Sequence edits in a minibinder modelled against a Leptospira HEAT repeat protein

Target sequence (HEAT repeat protein from Leptospira, possibly a single domain): MALTDIPYYYKIEFPIQSIYSEIQSPNLSVLHDYICSSIFNILTESIPEQDTIRLENIINHLAKTKKDLLLSIVNTKTERSDVRGFAAKLLIKNSYSSDLDEIITRILEDTDSLVRFGVLYGLEEIQDFDRIRKLFITDSNIRIQETALEILENLNGIYTVFQQIAQSV

Starting sequence of the 84-residue binder: SERAELERLFGPRGTPRRGARLRAMVQIAQKAAVLAQTNTEAEFWAKVKAEPEYSKVVELADNPEQVEHHEALLQMVFDIVKAQ

Predicted starting complex, target first:
Amino acid sequence: MALTDIPYYYKIEFPIQSIYSEIQSPNLSVLHDYICSSIFNILTESIPEQDTIRLENIINHLAKTKKDLLLSIVNTKTERSDVRGFAAKLLIKNSYSSDLDEIITRILEDTDSLVRFGVLYGLEEIQDFDRIRKLFITDSNIRIQETALEILENLNGIYTVFQQIAQSV
Amino acid sequence: SERAELERLFGPRGTPRRGARLRAMVQIAQKAAVLAQTNTEAEFWAKVKAEPEYSKVVELADNPEQVEHHEALLQMVFDIVKAQ
């Protein structure tokens, strides 16, 4: 008999004495579950705002130090798309600029629209408008193109797209 | 305002036609850039207006003024290609 697996997310509770043992755990499954649960609590607004700020600081630190785990979460097709998208955003905003093209290429092999939005919003947060314009030009997903347009929100950003097209020849 | 200008070019935020207009404009601009390399301005416009992608821009436009604004973008592409 096959069991249907549904992602399980636990509530993050403060004070976080047990959370330090989880974030320091050598067991990647424990850390994976912590990161996914943290993202779910943030997305569903399940915890107070001040605790959300603390949790965001922790998971941004983990995104810098455990990038392969974050990428694994993004690529886990059975994970909720909003959790995967948030993990993609964390990866983008916490990566060195020199690593971003490779990371984005690996993420965008996926056709999931929320994962693609995660990339786009991560780029917005670090104000990498050149990469946003590149996605706007090259991504075939119309909703991504519309959202990139809205992020750019100025006529110079749009004119820059057409200038770049002209310059490509 | 820049928002008003963007809405004039591509329509209100959240409308179904906004993305279609944008995609059509990018597609015709890519062809226009190639055409600008080897054609005079008159030849460029004749060839651009013969492209199916240009017909799509016209089809999606709300009025002739919007077409004129889109053509101004393509004129900019021509001018840049000729200047480089």
């Amino acid at each position: 008999m096959a069991l249907t697996d549904i992602p399980y997310y636990y509530k993050i509770e403060f004070p976080i004495q047990s959370i330090y043992s989880e974030i320091q755990s050598p067991n990647l499954s424990v850390l994976h579950d912590y990161i996914c649960s943290s993202i779910f609590n943030i997305l569903t607004e399940s915890i107070p705002e001040q605790d959300t700020i603390r949790l965001e600081n922790i998971i941004n630190h983990l995104a810098k130090t455990k990038k392969d785990l974050l990428l694994s979460i993004v690529n886990t097709k059975t994970e909720r798309s909003d959790v995967r998208g948030f993990a993609a955003k964390l990866l983008i905003k916490n990566s060195y600029s020199s690593d971003l093209d490779e990371i984005i290429t690996r993420i965008l092999e996926d056709t999931d629209s929320l994962v693609r939005f995660g990339v786009l919003y991560g780029l917005e947060e670090i104000q990498d408008f050149d990469r946003i314009r590149k996605l706007f030009i090259t991504d075939s997903n119309i909703r991504i193109q519309e959202t990139a347009l809205e992020i750019l929100e100025n006529l110079n950003g749009i004119y820059t797209v057409f200038q770049q097209i002209a310059q490509s020849v | 305002s820049e928002r008003a200008e963007l809405e004039r070019l591509f329509g209100p935020r959240g409308t179904p036609r906004r993305g279609a207009r944008l995609r059509a404009m990018v597609q015709i601009a890519q062809k226009a850039a190639v055409l600008a390399q080897t054609n005079t301005e008159a030849e460029f416009w004749a060839k651009v207006k013969a492209e199916p992608e240009y017909s799509k821009v016209v089809e999606l436009a709300d009025n002739p003024e919007q077409v004129e604004h889109h053509e101004a973008l393509l004129q900019m592409v021509f001018d840049i290609v000729k200047a480089q």

The site was a largely helical surface of the target, taking in Leu43 and stretches between Arg80 and the C-terminal Val169. All structures and binding outcomes described here came from computation, and none was measured. Each mutant was compared with the parent sequence, meaning the best design up to that point. The first parent was the starting binder, which could not be placed reliably on the target.

(1) Methionine in place of Arg13, in the loop after the binder's first helix, was predicted to leave binding about the same. Neither version settled into a dependable position, so no contacts could be compared. The parent sequence was kept.

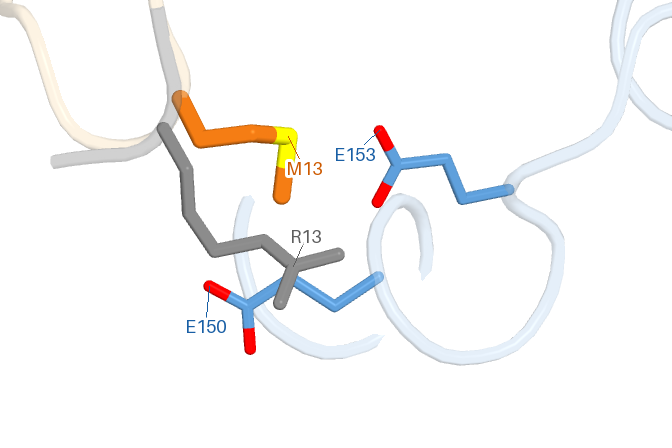
Methionine (new side chain, orange) in place of binder Arg13 (old side chain, gray), with target Glu150 and Glu153 (blue). Each close-up shows one of several predicted models, with close polar atoms joined by dashes; the text goes by what most predictions agree on, which may be fewer bonds.

(2) Proline in place of Arg13 was computed to be neutral. Proline restricts backbone motion, but the binder's position remained undefined, and the edit was not retained.

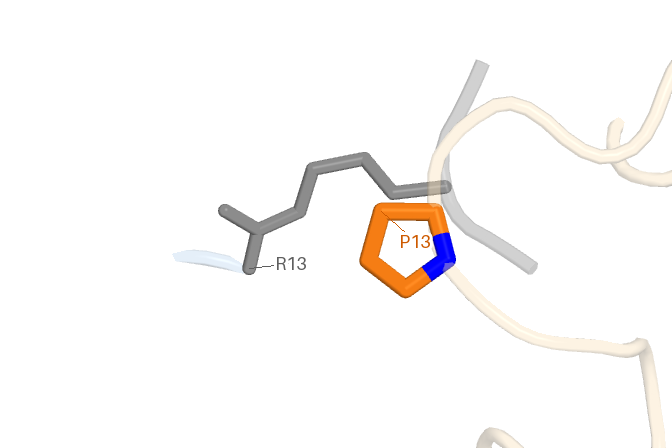
Proline in place of binder Arg13, with the old binder overlaid on the new pose and no target residue near enough to draw.

(3) Methionine in place of Leu9, in helix 1, gave a large predicted gain. The binder now adopted a defined position, with Met9 resting against target Leu43, Asp82, Gly85 and Leu114. The longer, unbranched side chain probably reached further than leucine into the space over Gly85, which has no side chain to fill it. This mutant became the parent sequence.

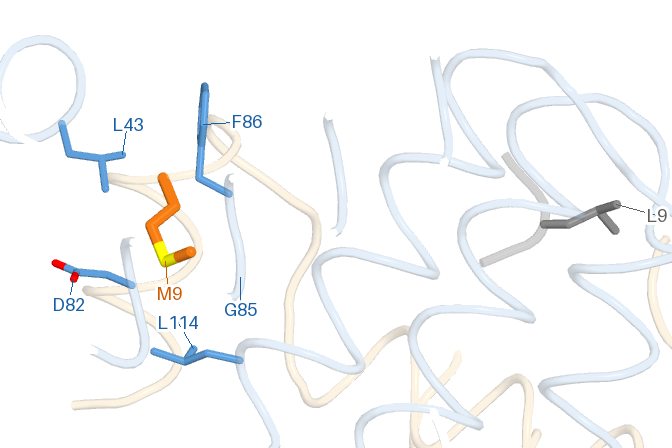
Methionine in place of binder Leu9, with target Leu43, Asp82, Gly85, Phe86 and Leu114.

(4) A mutant with histidine in place of Arg13 and phenylalanine in place of Leu22 was predicted to bind much more weakly. Arg13 had lain against target Tyr121 and formed a salt bridge with Glu124, whereas in the now shifted binder His13 met target Phe86. Leu22, in helix 2, had nestled among target Leu149, Glu150, Glu153 and Ile158, but Phe22 found no lasting partner. The ring may have been too bulky, although the edits were not separated. Both were dropped.

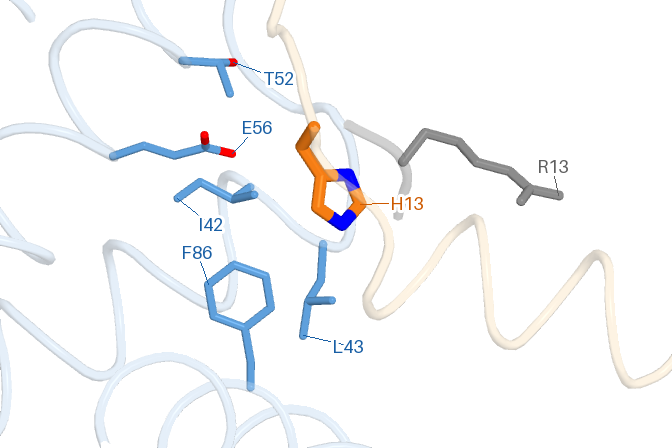
Histidine in place of binder Arg13, with target Ile42, Leu43, Thr52, Glu56 and Phe86.

(5) Glutamine in place of Arg13, together with serine in place of Gln30, was computed to be highly unfavorable. The binder could no longer be placed reliably. In the parent, which was kept, Arg13 had engaged target Tyr121 and Glu124, and Gln30 of helix 2 had covered target Ile165. Glutamine lacks the charge for a salt bridge and serine offers little surface for packing, so either edit could have contributed.

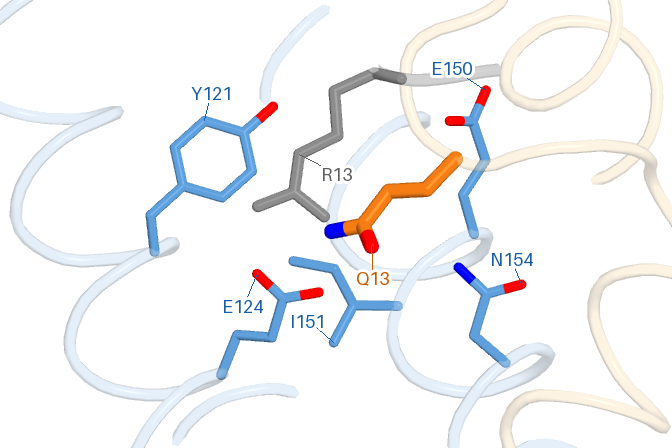
Glutamine in place of binder Arg13, overlaid on the parent's pose, with target Tyr121, Glu124, Glu150, Ile151 and Asn154.

(6) With glutamine in place of Leu22 and valine in place of Ala33, the predicted loss was large, and no dependable binding position remained. A polar amide was plausibly a poor substitute for leucine beside target Leu149 and Ile158. Further along helix 2, branched valine may have crowded target Ile165 and Val169, against which Ala33 had sat. Their separate effects were unknown, and neither edit was carried forward.

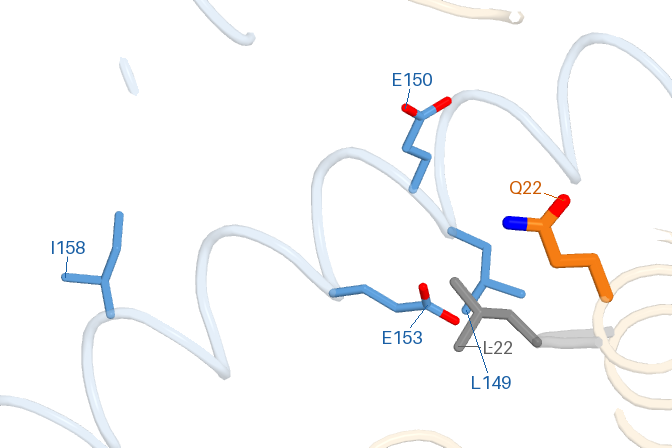
Glutamine in place of binder Leu22, with target Leu149, Glu150, Glu153 and Ile158.

(7) Valine in place of Leu6, in helix 1, was predicted to be advantageous. Leu6 had touched target Leu114 and Phe117, while Val6 lay against Phe117 and Tyr121. Binder Glu2 also came to rest on target Phe117, and binder Arg13 on target Glu150 and Ile151. The shorter side chain may have let the helix sit more snugly on the two aromatic rings. The new parent sequence carried Val6 and Met9.

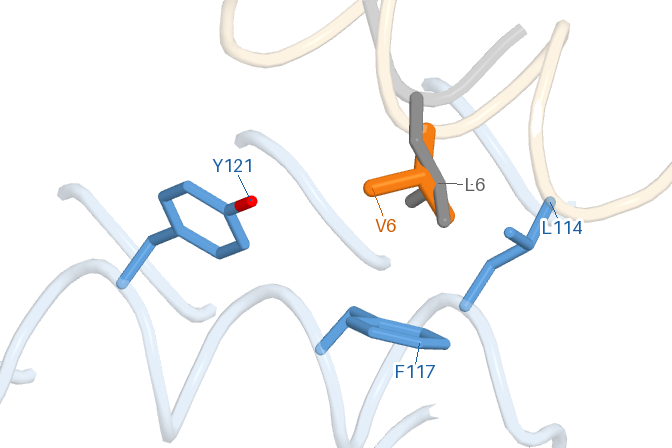
Valine in place of binder Leu6, with target Leu114, Phe117 and Tyr121.

(8) Methionine in place of Leu73 and leucine in place of Ile80, both in helix 5, were together predicted to be severely damaging. The binder's placement became uncertain. Leu73 had contacted target Tyr159 and Phe162, and Ile80 had contacted target Gln163 and Ala166. Both edits preserved hydrophobic character and approximate size, so the contacts offered no clear explanation. The parent sequence stood.

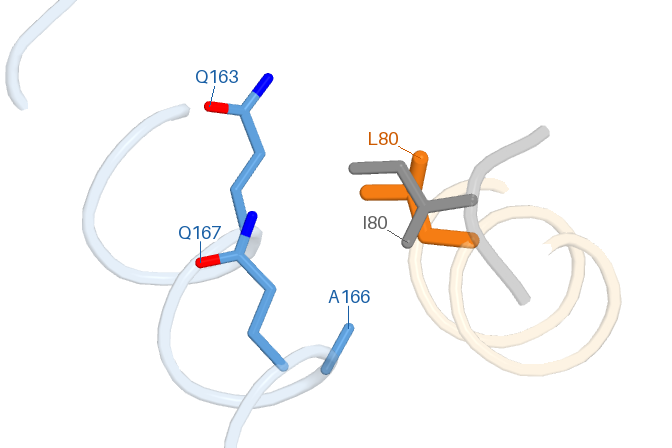
Leucine in place of binder Ile80, with target Gln163, Ala166 and Gln167.

(9) Phenylalanine in place of Arg8, combined with asparagine in place of Arg13, was computed to be unfavorable. Arg8, in helix 1, had formed a salt bridge with target Asp82 and a hydrogen bond to the backbone of Leu43, despite the nearby positive charge of target Arg80. Phe8 merely leaned on Leu43, which binder Met9 no longer touched. Asn13 only grazed the target, giving up arginine's hydrogen bond to Tyr121 and salt bridge with Glu124. Lost polar contacts at either position could have been responsible, and the pair was discarded.

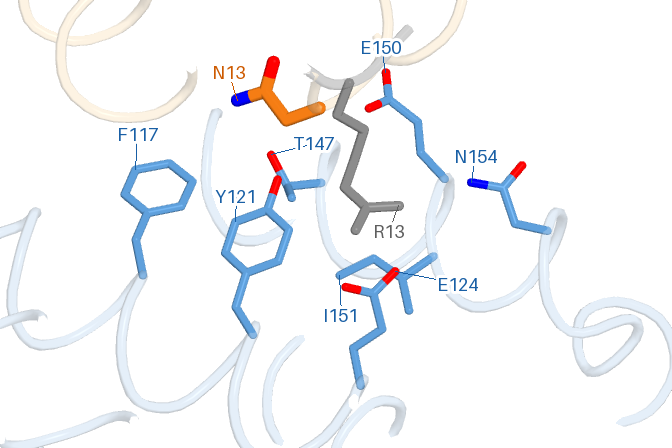
Asparagine in place of binder Arg13, with target Tyr121, Glu124, Thr147, Glu150 and Ile151.

(10) Arginine in place of Val77 produced a large predicted loss, leaving the binder without a reliable position. Val77, in helix 5, had fitted against target Phe162 and Ala166. This nonpolar patch probably had neither room for a long side chain nor a partner for its charge. Valine was retained.

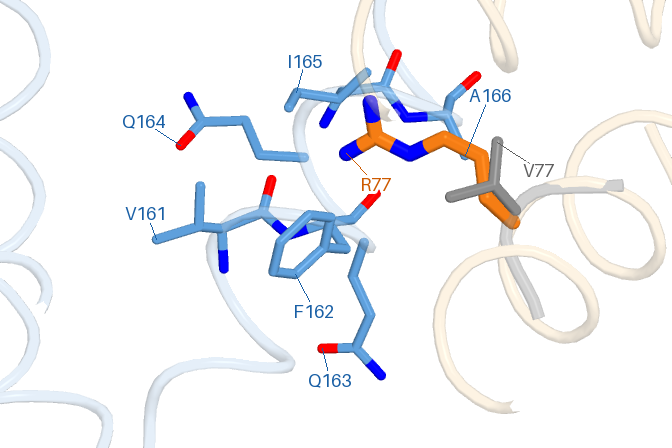
Arginine in place of binder Val77, overlaid on the parent's pose, with target Phe162, Ile165 and Ala166.

(11) The mutant bearing phenylalanine in place of Glu5 and glutamate in place of Arg8 was predicted to bind far more weakly, and its placement was unresolved. Glu5, in helix 1, had rested on target Leu114, close to the like-charged Asp82. Phenylalanine removed that charge, but Glu8 put a negative one where arginine had paired with Asp82. Repulsion was a plausible cause, though the added bulk at position 5 could not be excluded. Neither edit was kept.

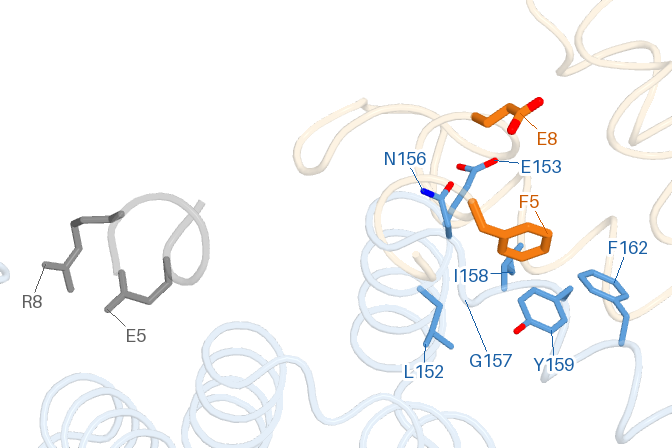
Phenylalanine and glutamate in place of binder Glu5 and Arg8, overlaid on the parent's pose, with target Glu153, Ile158, Tyr159 and Phe162.

(12) A mutant with methionine in place of Arg13 and arginine in place of Gln84 was predicted to bind more tightly. Met13 exchanged arginine's contacts, including the salt bridge with target Glu124, for packing on target Phe117. Nearby, binder Met9 reached target Phe86, and the backbone of binder Gly14 hydrogen-bonded to target Glu150. At the binder's C terminus, Arg84 kept glutamine's hydrogen bonds to the backbone of target Ala166 and Val169, added another to that of Gln167, and lay against Gln167. These gains apparently outweighed lost packing of binder Leu22 on target Ile158 and binder Ala29 on target Ile165. Credit could not be divided, since Met13 had been tried alone only in a binder with no settled position. Both edits joined the parent sequence.

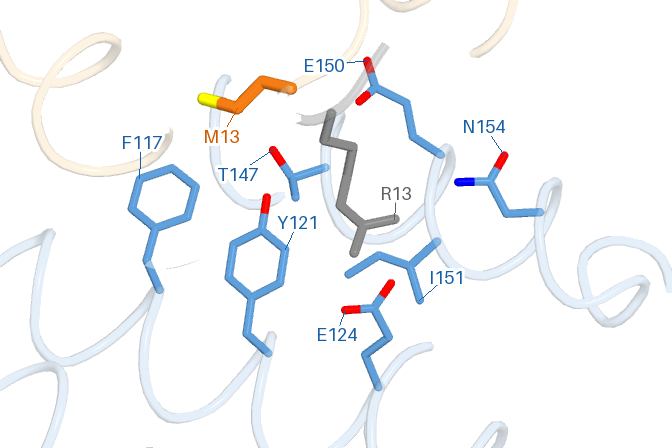
Methionine in place of binder Arg13, with target Phe117, Tyr121, Glu124 and Glu150.

(13) Leucine in place of Met9, with glutamine in place of Arg18, was computed to be strongly unfavorable. Leu9 still met target Leu43, Asp82 and Leu114 but fell short of Gly85 and Phe86, consistent with mutant 3. Arg18, in helix 2, had formed a salt bridge with target Glu153 and hydrogen bonds to Asn154 and the backbone of Glu150. Gln18 made only a hydrogen bond to Glu153. Both edits may have contributed, and both were rejected.

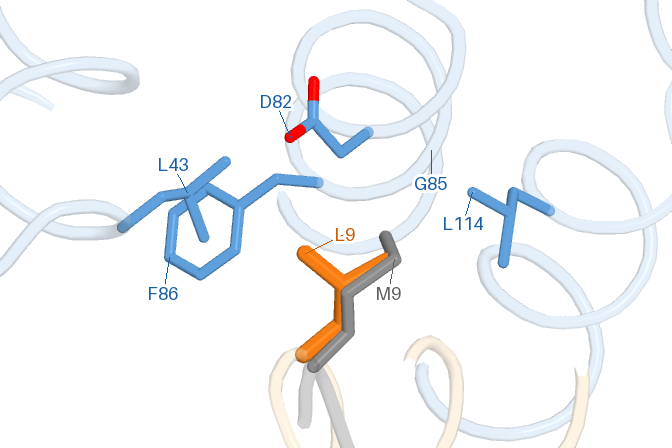
Leucine in place of binder Met9, with target Leu43, Asp82, Gly85, Phe86 and Leu114.

(14) Arginine in place of Glu7 and lysine in place of Arg84 together gave a predicted loss. Position 7, in helix 1, made no persistent contact with either side chain. Lys84 preserved the hydrogen bonds to the target backbone but lost the packing on Gln167, perhaps for want of arginine's flat guanidinium group. Binder Met9 also left target Phe86. An indirect effect of the charge reversal at position 7 remained possible, and the parent sequence was unchanged.

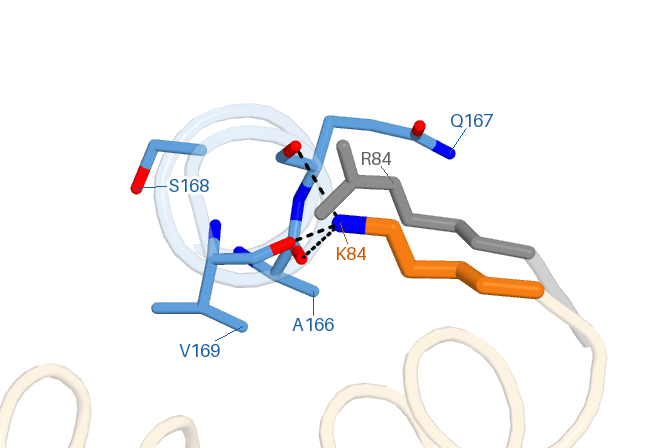
Lysine in place of binder Arg84, with target Ala166, Gln167, Ser168 and Val169.

(15) Tyrosine in place of Arg23, in helix 2, was predicted to be damaging. Arg23 had lain along target Ile142 and Glu146, forming a salt bridge with the latter. Tyr23 packed against target Phe136, Ile142 and Gln145, but that bridge disappeared, as did the one between binder Arg21 and target Glu153. Aromatic packing seemingly did not compensate for charge pairing on this acidic helix, and arginine stayed.

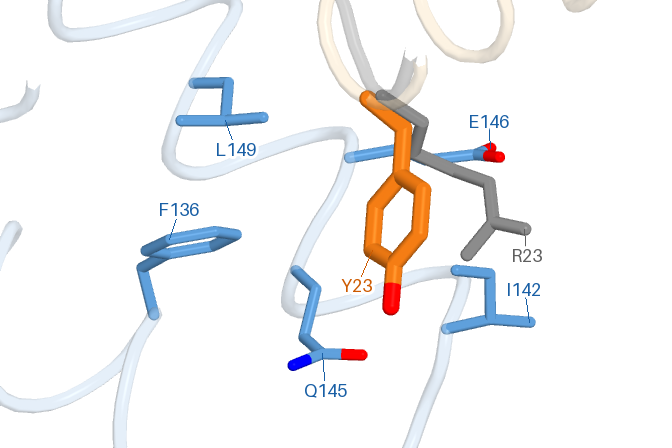
Tyrosine in place of binder Arg23, with target Phe136, Ile142, Gln145, Glu146 and Leu149.

(16) With serine in place of Phe10, the binder was predicted to bind much more weakly. The ring of Phe10, in helix 1, had sat among target Lys89, Phe117, Gly118 and Tyr121, whereas serine only brushed Tyr121. Binder Met9 also lost target Leu43 and Leu114, and binder Glu2 lost target Phe117, suggesting that the ring had anchored the whole helix. The edit was dropped.

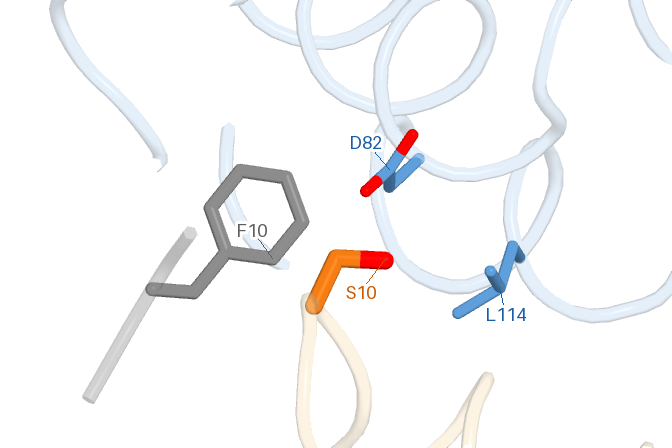
Serine in place of binder Phe10, with the old binder overlaid on the new pose and target Asp82 and Leu114 drawn.

(17) Methionine in place of Ile80 was predicted to be tolerated, with essentially no change in binding. Met80 kept the helix 5 contacts with target Gln163 and Ala166 and extended to Gln167. The position thus appeared to accept another hydrophobic shape, but the added contact brought no clear benefit, and isoleucine was retained.

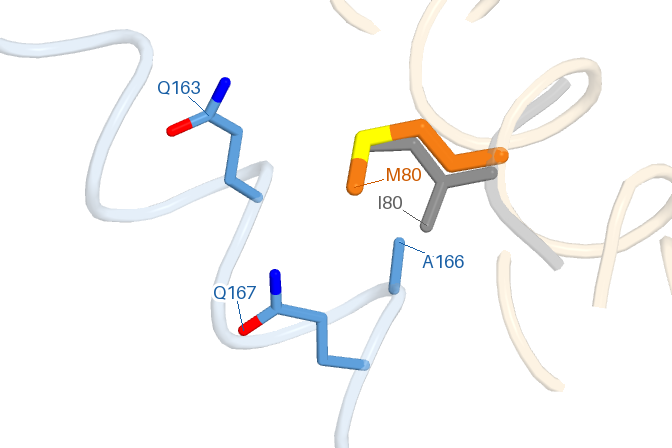
Methionine in place of binder Ile80, with target Gln163, Ala166 and Gln167.

(18) Lysine in place of Glu2, at the start of helix 1, was computed to be very unfavorable. Lys2 kept the hydrogen bond to target Ser113 but no longer rested on Phe117, and distant binder Arg84 lost its bond to the backbone of target Ala166. These changes seemed small for so large an effect. Repulsion from the nearby target Arg143 was a possible, unconfirmed cause. The parent sequence was kept.

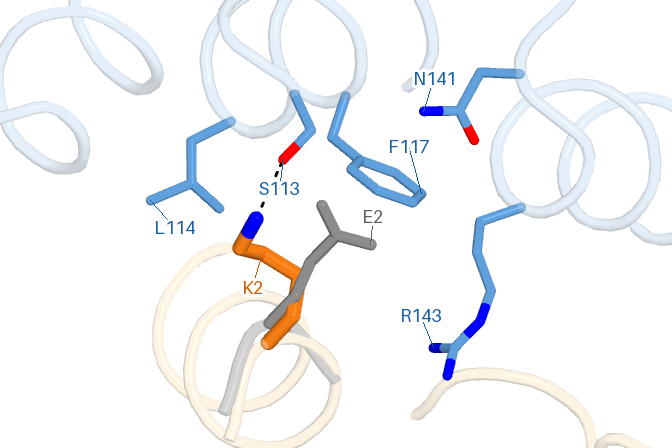
Lysine in place of binder Glu2, with target Ser113, Leu114, Phe117, Asn141 and Arg143.

The best design overall was mutant 12, with valine in place of Leu6, methionine in place of both Leu9 and Arg13, and arginine in place of Gln84. It had a confidently modelled interface and was predicted to bind far more tightly than the starting binder.

Final binder sequence: SERAEVERMFGPMGTPRRGARLRAMVQIAQKAAVLAQTNTEAEFWAKVKAEPEYSKVVELADNPEQVEHHEALLQMVFDIVKAR

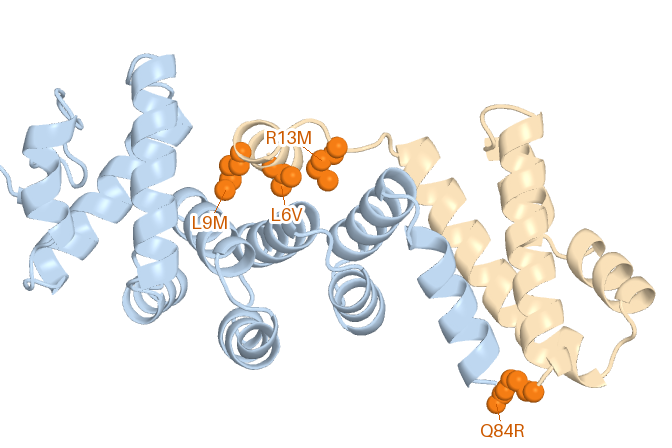
The final complex, with the target in pale blue, the binder in pale orange and side chains that differ from the start as orange spheres.

Taken together, the predictions favored closely fitted hydrophobic side chains on binder helix 1. These were flexible methionine at position 9 over target Gly85 and Leu114, an aromatic ring at position 10 against Phe117, Gly118 and Tyr121, and compact valine at position 6 beside the same target rings. A second nonpolar patch, around target Phe162, Ile165 and Ala166, was met by binder helices 2 and 5. It suited valine at position 77 and accepted isoleucine or methionine at 80.

Around these patches, the predictions favored arginine at binder position 23, paired with target Glu146, and glutamate over lysine at position 2. With less certainty, because the edits came in pairs, they also favored arginine at 8 facing target Asp82, at 18 facing Glu153 and at 84 against the target's C-terminal backbone, along with methionine at 13 and leucine at 22. The changes to avoid were shrinking Phe10, returning position 9 to leucine, placing a long charged side chain against target Phe162, and trading the salt bridge with target Glu146 for aromatic packing.